The target was an EthD domain-containing protein from Actinomycetota.

Target sequence: MRYDLTPATSEDPVTKIVWLLKKSDHLTTEEFQDWWLHSHAPHARKAPGLKRYVINFARQVDDLAGRPTTPCDWDGVAEQWFDDDEALNAAYSRPVSSDIRADTMAHVSRLERIIVREIDIEPIPDS

Starting minibinder: MTLAELFDEFFRMAANGATREELYDYLEEIQRFARRNPSGDEAEIDAAYDAKWLAFDTISPAPR

The two are predicted to dock like this:
């Protein structure tokens, strides 16, 4: 007699929100990145139901595959994962103290969000 | 003009079909005004925060 301990598949639904942020115009990029990593993220990581949290700081790349690039209007991207839409809604329905809300809004001049259904496409390995 | 009146104008512009860039530009002016005219009143701070959040929601495209 064998136990089937098949783990949950990568096909299980995953709810993900993606935030695009632009720094307030009175901040340097270094000040904005330091605030996000060391002041904001310690608060944001406490969201109930949050399963994974990734910060992506924008980098300037002068050339991409022989094509010049233009500067990006965004300073960073946050990615946050939840088990489902109910968990996402619960996390974002929770009151946040006035101090934290004001601090966040003081550092950000543009803020957009995308709620996504993430699909992981396995690349073909190099031979 | 008060901060509340500035946000009222923002939402009027949005309702009248201002572009995303026009709305972001006006919101940036509101944010500069707020930095130059800080409030010591918690209710005013909370209201301004709520208005700024709603402004971002108004500009932000919804996926689908």
């Amino acid at each position: 007699m064998r136990y089937d301990l098949t783990p949950a598949t990568s096909e299980d639904p995953v709810t993900k929100i993606v935030w695009l942020l632009k720094k307030s115009d009175h901040l340097t990029t270094e000040e904005f990145q330091d605030w996000w990593l060391h002041s904001h993220a310690p608060h944001a990581r406490k969201a109930p139901g949050l399963k994974r949290y990734v910060i992506n700081f924008a980098r300037q790349v002068d050339d991409l595959a022989g094509r010049p690039t233009t500067p990006c209007d965004w300073d960073g991207v946050a990615e946050q994962w939840f088990d489902d839409d109910e968990a996402l809604n619960a996390a974002y329905s929770r009151p946040v103290s006035s101090d934290i809300r004001a601090d966040t809004m003081a550092h950000v001049s543009r803020l957009e969000r995308i709620i996504v259904r993430e699909i992981d496409i396995e690349p073909i390995p190099d031979s | 003009m008060t901060l509340a009146e500035l946000f009222d104008e923002f939402f009027r512009m949005a309702a009248n079909g201002a572009t995303r860039e026009e709305l972001y530009d006006y919101l940036e002016e509101i944010q500069r005004f707020a930095r130059r005219n800080p409030s010591g009143d918690e209710a005013e701070i909370d209201a301004a925060y709520d208005a700024k959040w709603l402004a971002f929601d108004t500009i932000s495209p919804a996926p689908r």

All structures and outcomes here were computed, and none was measured in an experiment.

## Round 1

Glu21Gln + Arg35Tyr made predicted binding much weaker. In the starting design, Glu21 formed a salt bridge with target Arg110, while Arg35 paired with target Asp25 and lay against His26. Neutral replacements cannot form those bridges, a plausible cause, though the variant could not be placed reliably on the target.

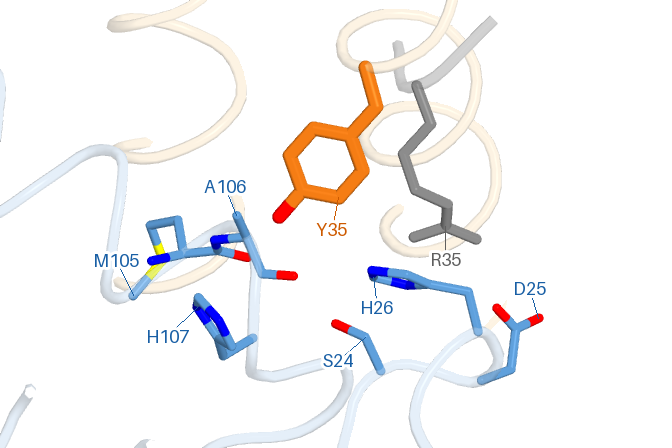
Arg35Tyr overlaid on the earlier pose near target Asp25 and His26, with the old side chain gray, the new one orange and the target blue. These views use one predicted model apiece and draw its polar contacts as dashes; a bond that most other predictions lack is treated as absent in the text.

## Round 2

With Glu21Val + Arg35Lys + Lys52Leu, computed binding fell sharply and no dependable pose emerged. Position 35 stayed positive, but valine removed the charge facing target Arg110. Leucine also could not reproduce the hydrogen bonds from Lys52 to the backbone of target Met105 and Val108.

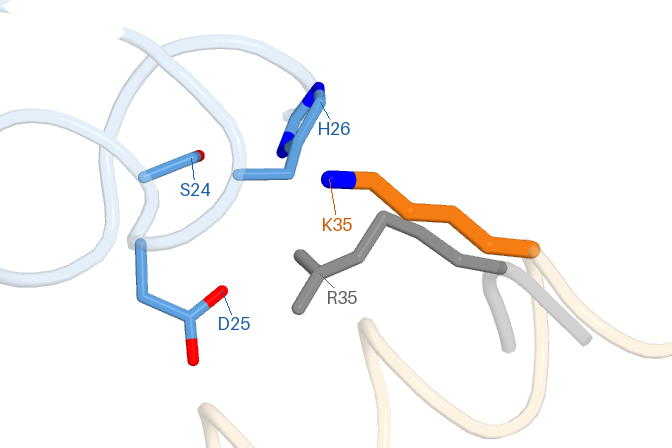
Arg35Lys overlaid on the earlier pose, beside target Ser24, Asp25 and His26.

## Round 3

Arg20Tyr + Glu28Tyr + Ser60Glu was predicted to diminish binding greatly. Arg20 had formed a salt bridge with target Glu112, and Ser60 had rested against that same residue. Removing a positive charge and adding a negative one there probably outweighed any relief from separating Glu28's charge from target Asp25, although the new pose was uncertain.

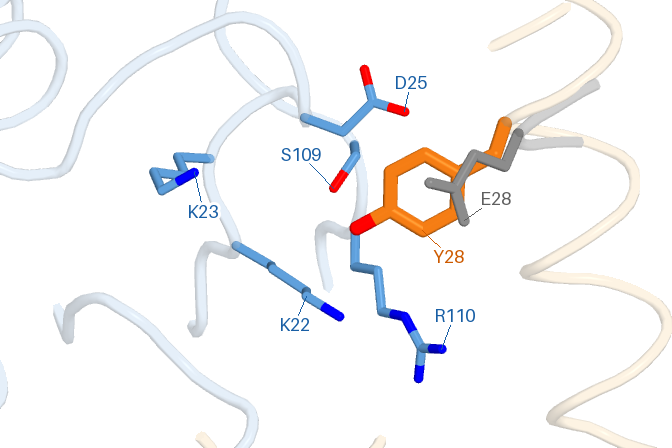
Glu28Tyr overlaid on the earlier pose, near target Lys22, Asp25 and Arg110.

## Round 4

The modelled interaction got far weaker with Asp25Trp + Lys52Met + Phe56Thr, and the binder had no clear placement. Its Asp25 had only grazed target Arg110, but Phe56 had covered target Met105 and the strand from Ser109 to Leu111. Threonine is probably too small for that surface, and methionine lacks Lys52's hydrogen-bonding amine.

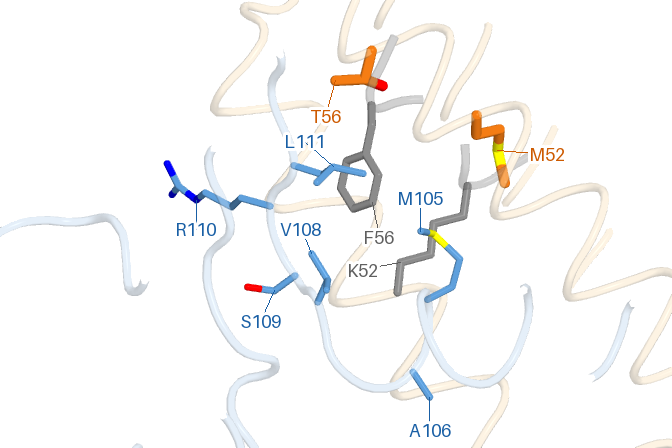
Phe56Thr and Lys52Met overlaid on the earlier pose, by target Met105, Val108 and Leu111.

## Round 5

Tyr24Phe + Glu28Leu + Tyr49Thr also left predicted binding much weaker. Phenylalanine lacks the hydroxyl available for Tyr24's hydrogen bond to target Glu112, and threonine lacks the ring that Tyr49 laid against target Arg101 and Met105. Without a trustworthy pose, neither loss could be separated from the removal of Glu28's charge.

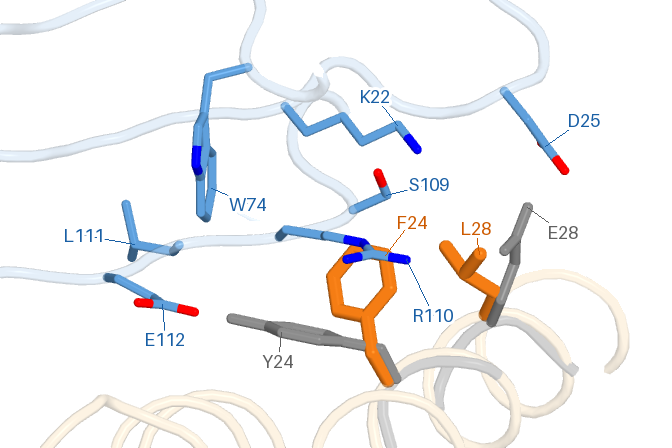
Tyr24Phe and Glu28Leu overlaid on the earlier pose, near target Lys22, Arg110 and Glu112.

## Round 6

Computed binding dropped steeply for Tyr49Leu + Phe56Leu, again with an unresolved pose. Both rings had leaned on target Met105. Leucine is hydrophobic too, so the result suggested that size or shape mattered at one or both positions.

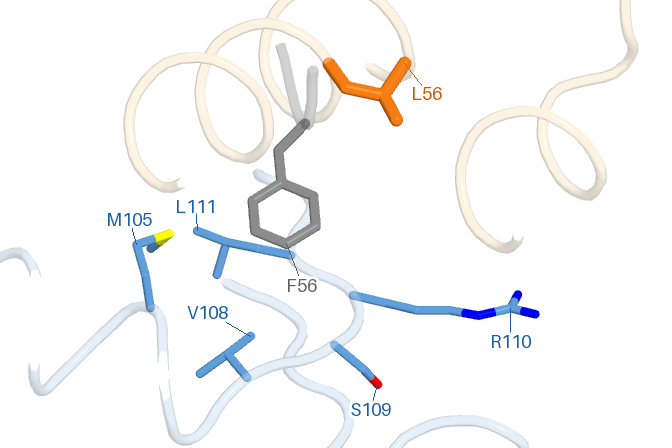
Phe56Leu overlaid on the earlier pose, beside target Met105, Arg110 and Leu111.

## Round 7

Glu21Leu + Asp50Glu made the modelled interaction much weaker and its geometry uncertain. Position 50 kept the negative charge that had paired with target Arg101, whereas leucine could not pair with target Arg110. Losing Glu21 seemed the likelier cause, and the starting design remained the incumbent.

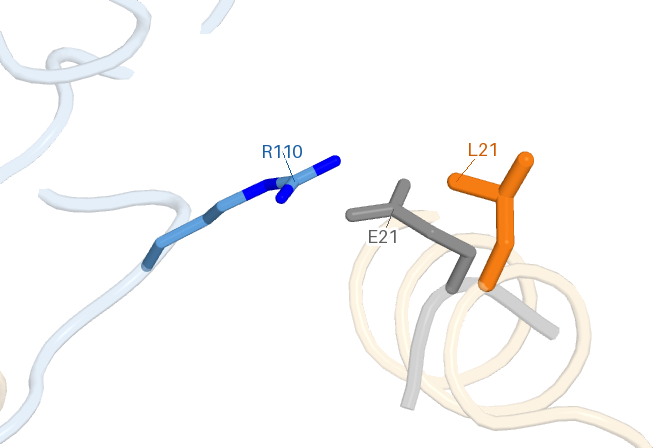
Glu21Leu overlaid on the earlier pose, next to target Arg110.

## Round 8

Arg20Lys + Ser60Asn made predicted binding stronger. Lys20 preserved the salt bridge with target Glu112. Ser60 had hydrogen-bonded to the backbone of target Arg113, and Asn60 bonded to that of Leu111 instead, an amide being well suited to exposed strand backbone. The binder's Glu28 also gained a salt bridge with target Arg110, and its Trp53 met target Arg101. Both mutations entered the new incumbent.

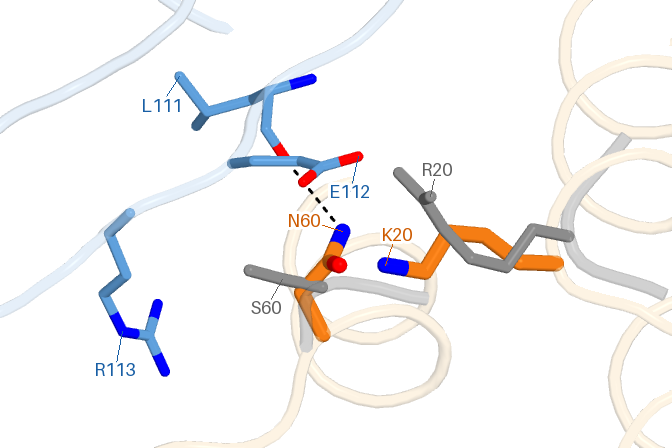
Ser60Asn and Arg20Lys with target Leu111, Glu112 and Arg113.

## Round 9

Computed binding went down with Arg35Gln + Asp57Glu + Ala62Gly. Glu57 kept the salt bridge to target Arg113, which position 62 still only brushed. Gln35 hydrogen-bonded to target His26 but gave up the bridge to target Asp25, and the binder's Tyr24 lost its packing against target Glu112. Either loss could have contributed.

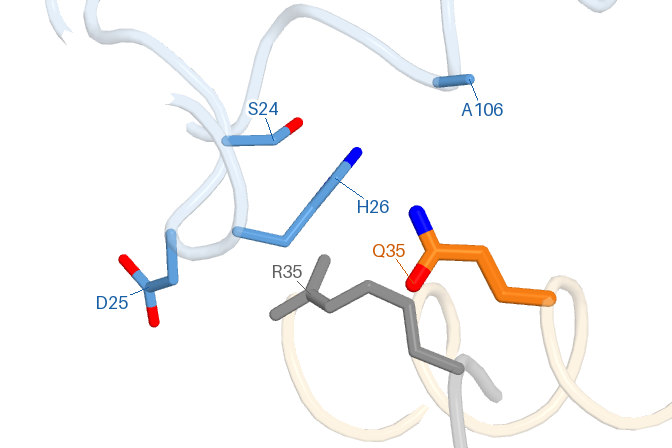
Arg35Gln near target Ser24, Asp25 and His26.

## Round 10

Gln31Glu + Leu54Glu left predicted binding essentially unchanged. Position 31 traded packing and a backbone hydrogen bond at target Ser109 for a hydrogen bond to target Ser24, apparently an even exchange. Position 54 had no lasting contact in either form. Neither mutation was kept.

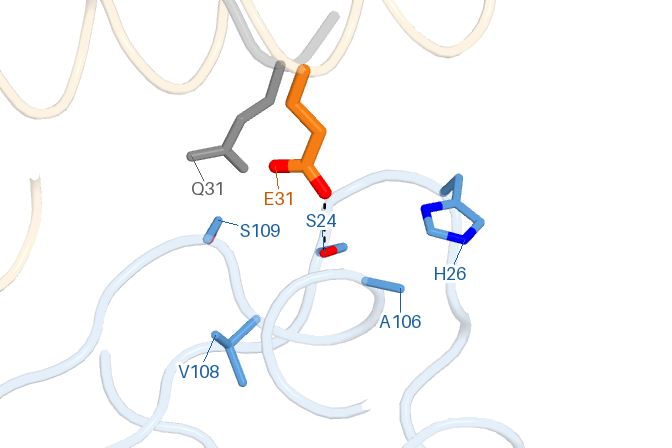
Gln31Glu with target Ser24, His26 and Ser109.

## Round 11

Glu21Met + Glu28Arg + Arg32Glu was predicted to diminish binding severely, leaving no reliable pose. In the incumbent, Glu21 paired with target Arg110, Glu28 with target Lys22 and Arg110, and Arg32 with target Asp25. Neutralizing the first and reversing the other two likely replaced attraction with repulsion.

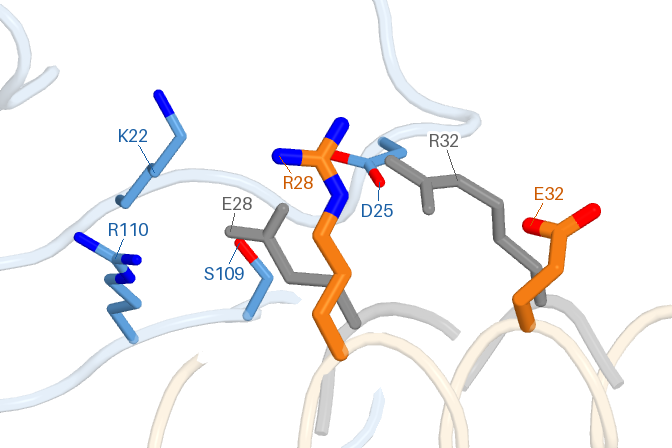
Glu28Arg and Arg32Glu near target Lys22, Asp25 and Arg110.

## Round 12

The modelled interaction got much weaker with Tyr24Trp + Lys52His. Trp24 still lay along target Arg110 and Glu112 but lost the hydrogen bond to the Leu111 backbone. His52 still touched target Met105 but no longer bonded to its backbone or that of Val108. The binder's Asp50 gained a salt bridge with target Arg101, which apparently did not make up for those backbone bonds.

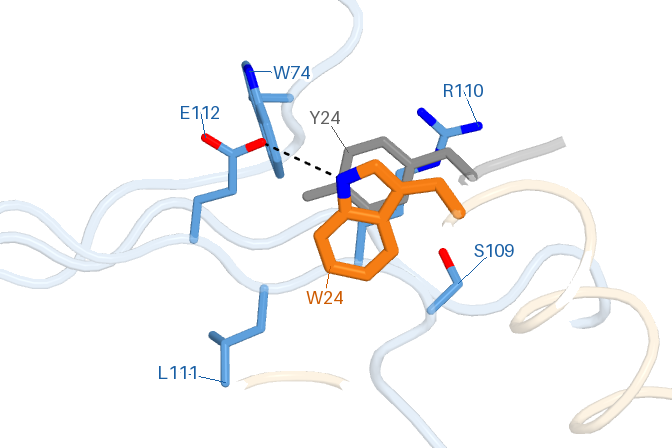
Tyr24Trp against target Arg110, Leu111 and Glu112.

## Round 13

Asp46Arg + Pro61Asn was predicted to boost binding. Asp46 had no persistent contact in the incumbent, whereas the longer, positive Arg46 hydrogen-bonded to target Ser98 and formed a salt bridge with Asp99. Asn61 hydrogen-bonded to target Arg113, which proline had only skimmed, and the binder's Asn60 added a bond to that residue's backbone. Either mutation could explain the gain, and both were carried forward.

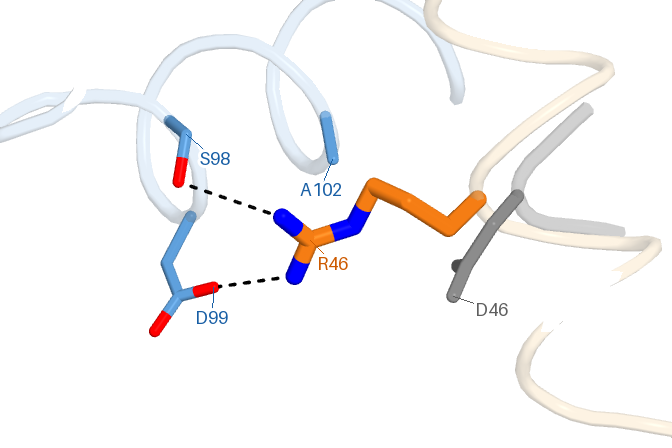
Asp46Arg with target Ser98, Asp99 and Ala102.

## Round 14

Predicted binding was far weaker for Tyr24Ser + Arg35Gln + Asn61His. Serine scarcely reached target Arg110, losing tyrosine's packing and its hydrogen bonds to target Leu111 and Glu112. The salt bridges from the binder's Lys20 and Glu21 vanished too, suggesting that the ring had steadied its neighbors. Gln35 drew back from target His26, and His61 lost hold of target Arg113.

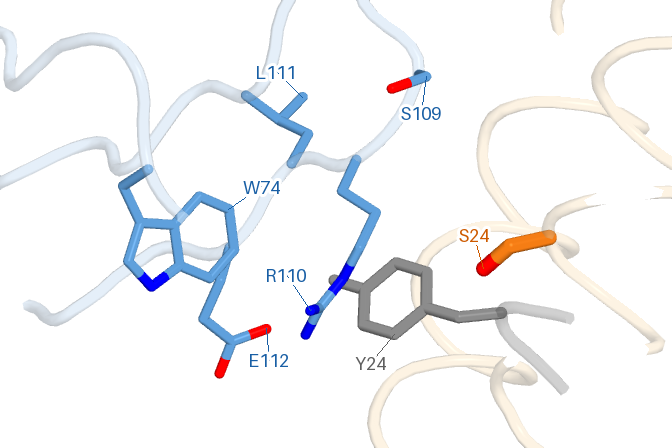
Tyr24Ser near target Arg110, Leu111 and Glu112.

## Round 15

Lys20Arg + Glu29Arg + Lys52Phe sent computed binding sharply down. Arg20 kept the bridge to target Glu112, and position 29 stayed clear of the target. Phe52 touched target Met105 but could not make lysine's backbone hydrogen bonds to Met105 and Val108, making it the likeliest cause. The binder's Arg46 also lost its bridge to target Asp99.

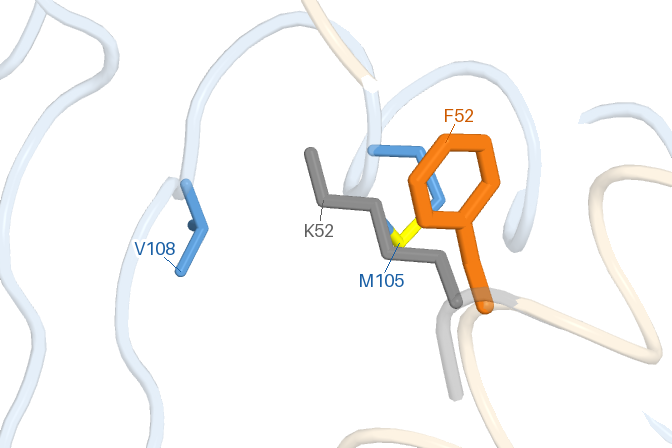
Lys52Phe beside target Met105 and Val108.

## Round 16

Arg35Tyr + Tyr49Val + Phe56Leu made the modelled interaction weaker. Tyr35 stayed against target His26, Val49 shifted from target Ala106 toward Arg101, and Leu56 no longer reached target Val108 or Ser109. The smaller side chains may have reseated their helix, since the binder's Arg46 and Asp57 lost their salt bridges to target Asp99 and Arg113 while its Asp50 gained one to target Arg101.

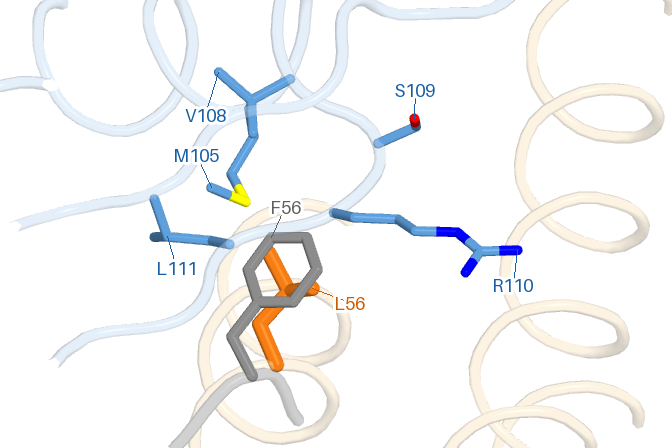
Phe56Leu with target Met105, Val108, Ser109 and Leu111.

## Round 17

Computed binding went up with Leu27Ala + Gln31Glu + Ala48Tyr, which became the incumbent. Glu31 left target Ser109 to hydrogen-bond with target Ser24, a swap that had brought no net gain in round 10. Neither Ala27 nor Tyr48 held a steady contact. The binder's Glu28 gained a bridge to target Lys22 and settled against Ser109, perhaps using room freed by Leu27, but the contacts only partly explained the result.

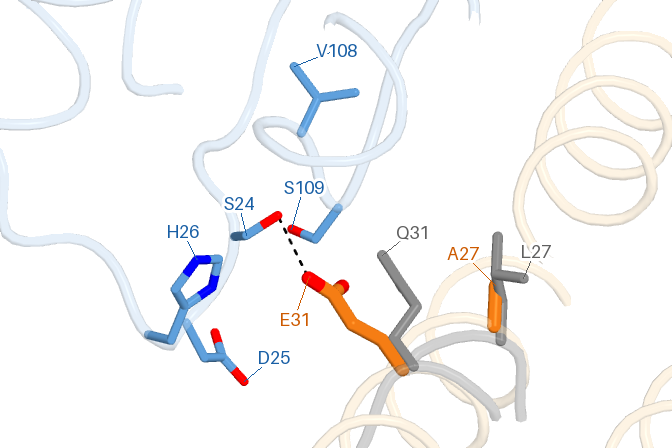
Gln31Glu and Leu27Ala near target Ser24, Val108 and Ser109.

## Round 18

With Lys20Tyr + Glu28His + Arg46Asn, predicted binding became much weaker. Tyr20 exchanged the salt bridge to target Glu112 for a hydrogen bond to Arg110. His28 exchanged bridges to target Lys22 and Arg110 for a hydrogen bond to target Asp25, and Asn46 lost target Ser98 and Asp99. The binder's Glu21 and Asp25 also released target Arg110. Neutral hydrogen bonds appeared to be poor substitutes for these charge pairs.

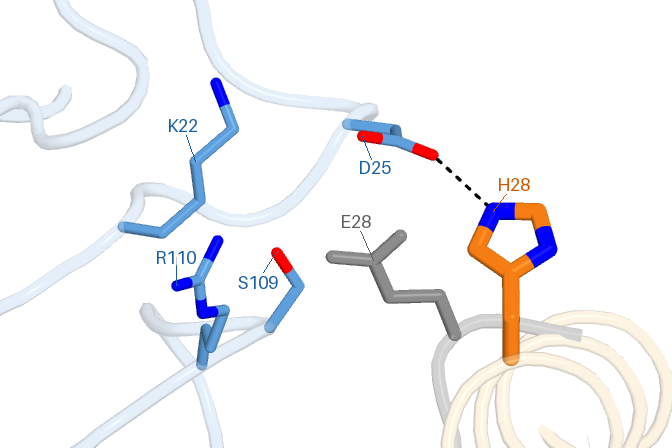
Glu28His near target Lys22, Asp25 and Arg110.

## Round 19

Computed binding held about level with Phe56Leu + Asn60Gln, and the incumbent stayed. Leu56 kept only its contact with target Met105, while Gln60 preserved the backbone hydrogen bonds to target Leu111 and Arg113 and leaned on Arg113 instead of Glu112. Phenylalanine was therefore replaceable in this setting, possibly because glutamine compensated.

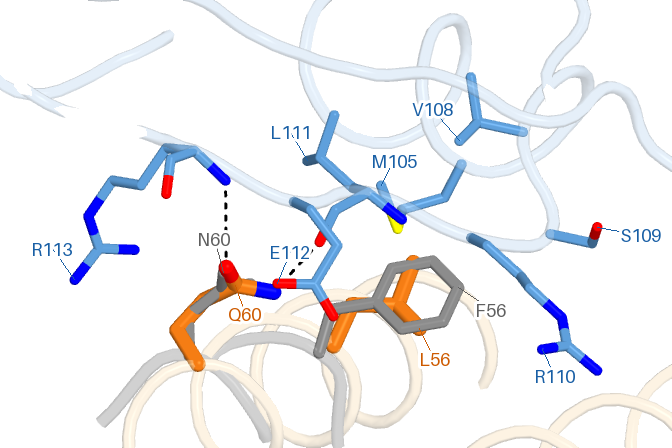
Phe56Leu and Asn60Gln with target Met105, Leu111, Glu112 and Arg113.

## What the predictions favor

The best design came from round 17 and carried Arg20Lys + Leu27Ala + Gln31Glu + Asp46Arg + Ala48Tyr + Ser60Asn + Pro61Asn. Its predicted binding was far stronger than the starting design's, with a confidently modelled interface.

Final sequence: MTLAELFDEFFRMAANGATKEELYDYAEEIERFARRNPSGDEAEIRAYYDAKWLAFDTINNAPR

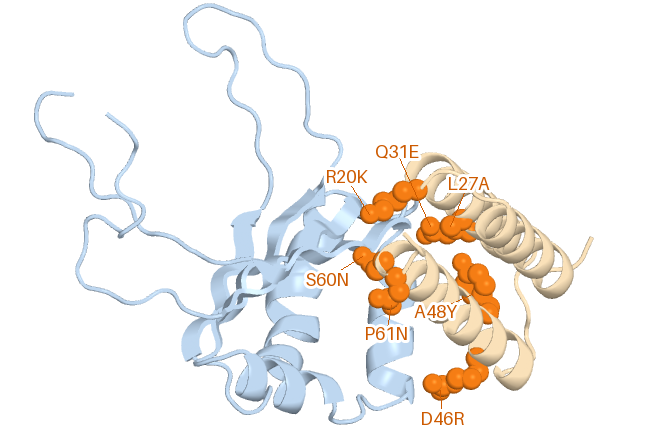
The final complex, with the target pale blue, the binder pale orange and side chains that differ from the start as orange spheres.

Mutations always came in groups, so preferences at single positions were inferred. On the binder's second helix, the predictions favored matched charges: Glu21, Asp25 and Glu28 around target Arg110 and Lys22, with Lys20 facing target Glu112 and Arg32 facing target Asp25. Tyr24 supplied both a ring and a hydrogen bond along the target's strand.

On the third helix, they favored Tyr49, Trp53 and Phe56 around target Met105, although leucine at 56 was tolerated alongside Gln60. Target backbone was best met by Lys52, at Met105 and Val108, and by an amide at binder position 60, at Leu111 and Arg113. Arg46 and Asn61 extended the interface to target Asp99 and Arg113.

The changes to avoid were neutralizing or reversing the paired charges, shrinking Tyr49, and replacing Glu21, Tyr24 or Lys52. Every variant that altered one of those last three had much weaker predicted binding.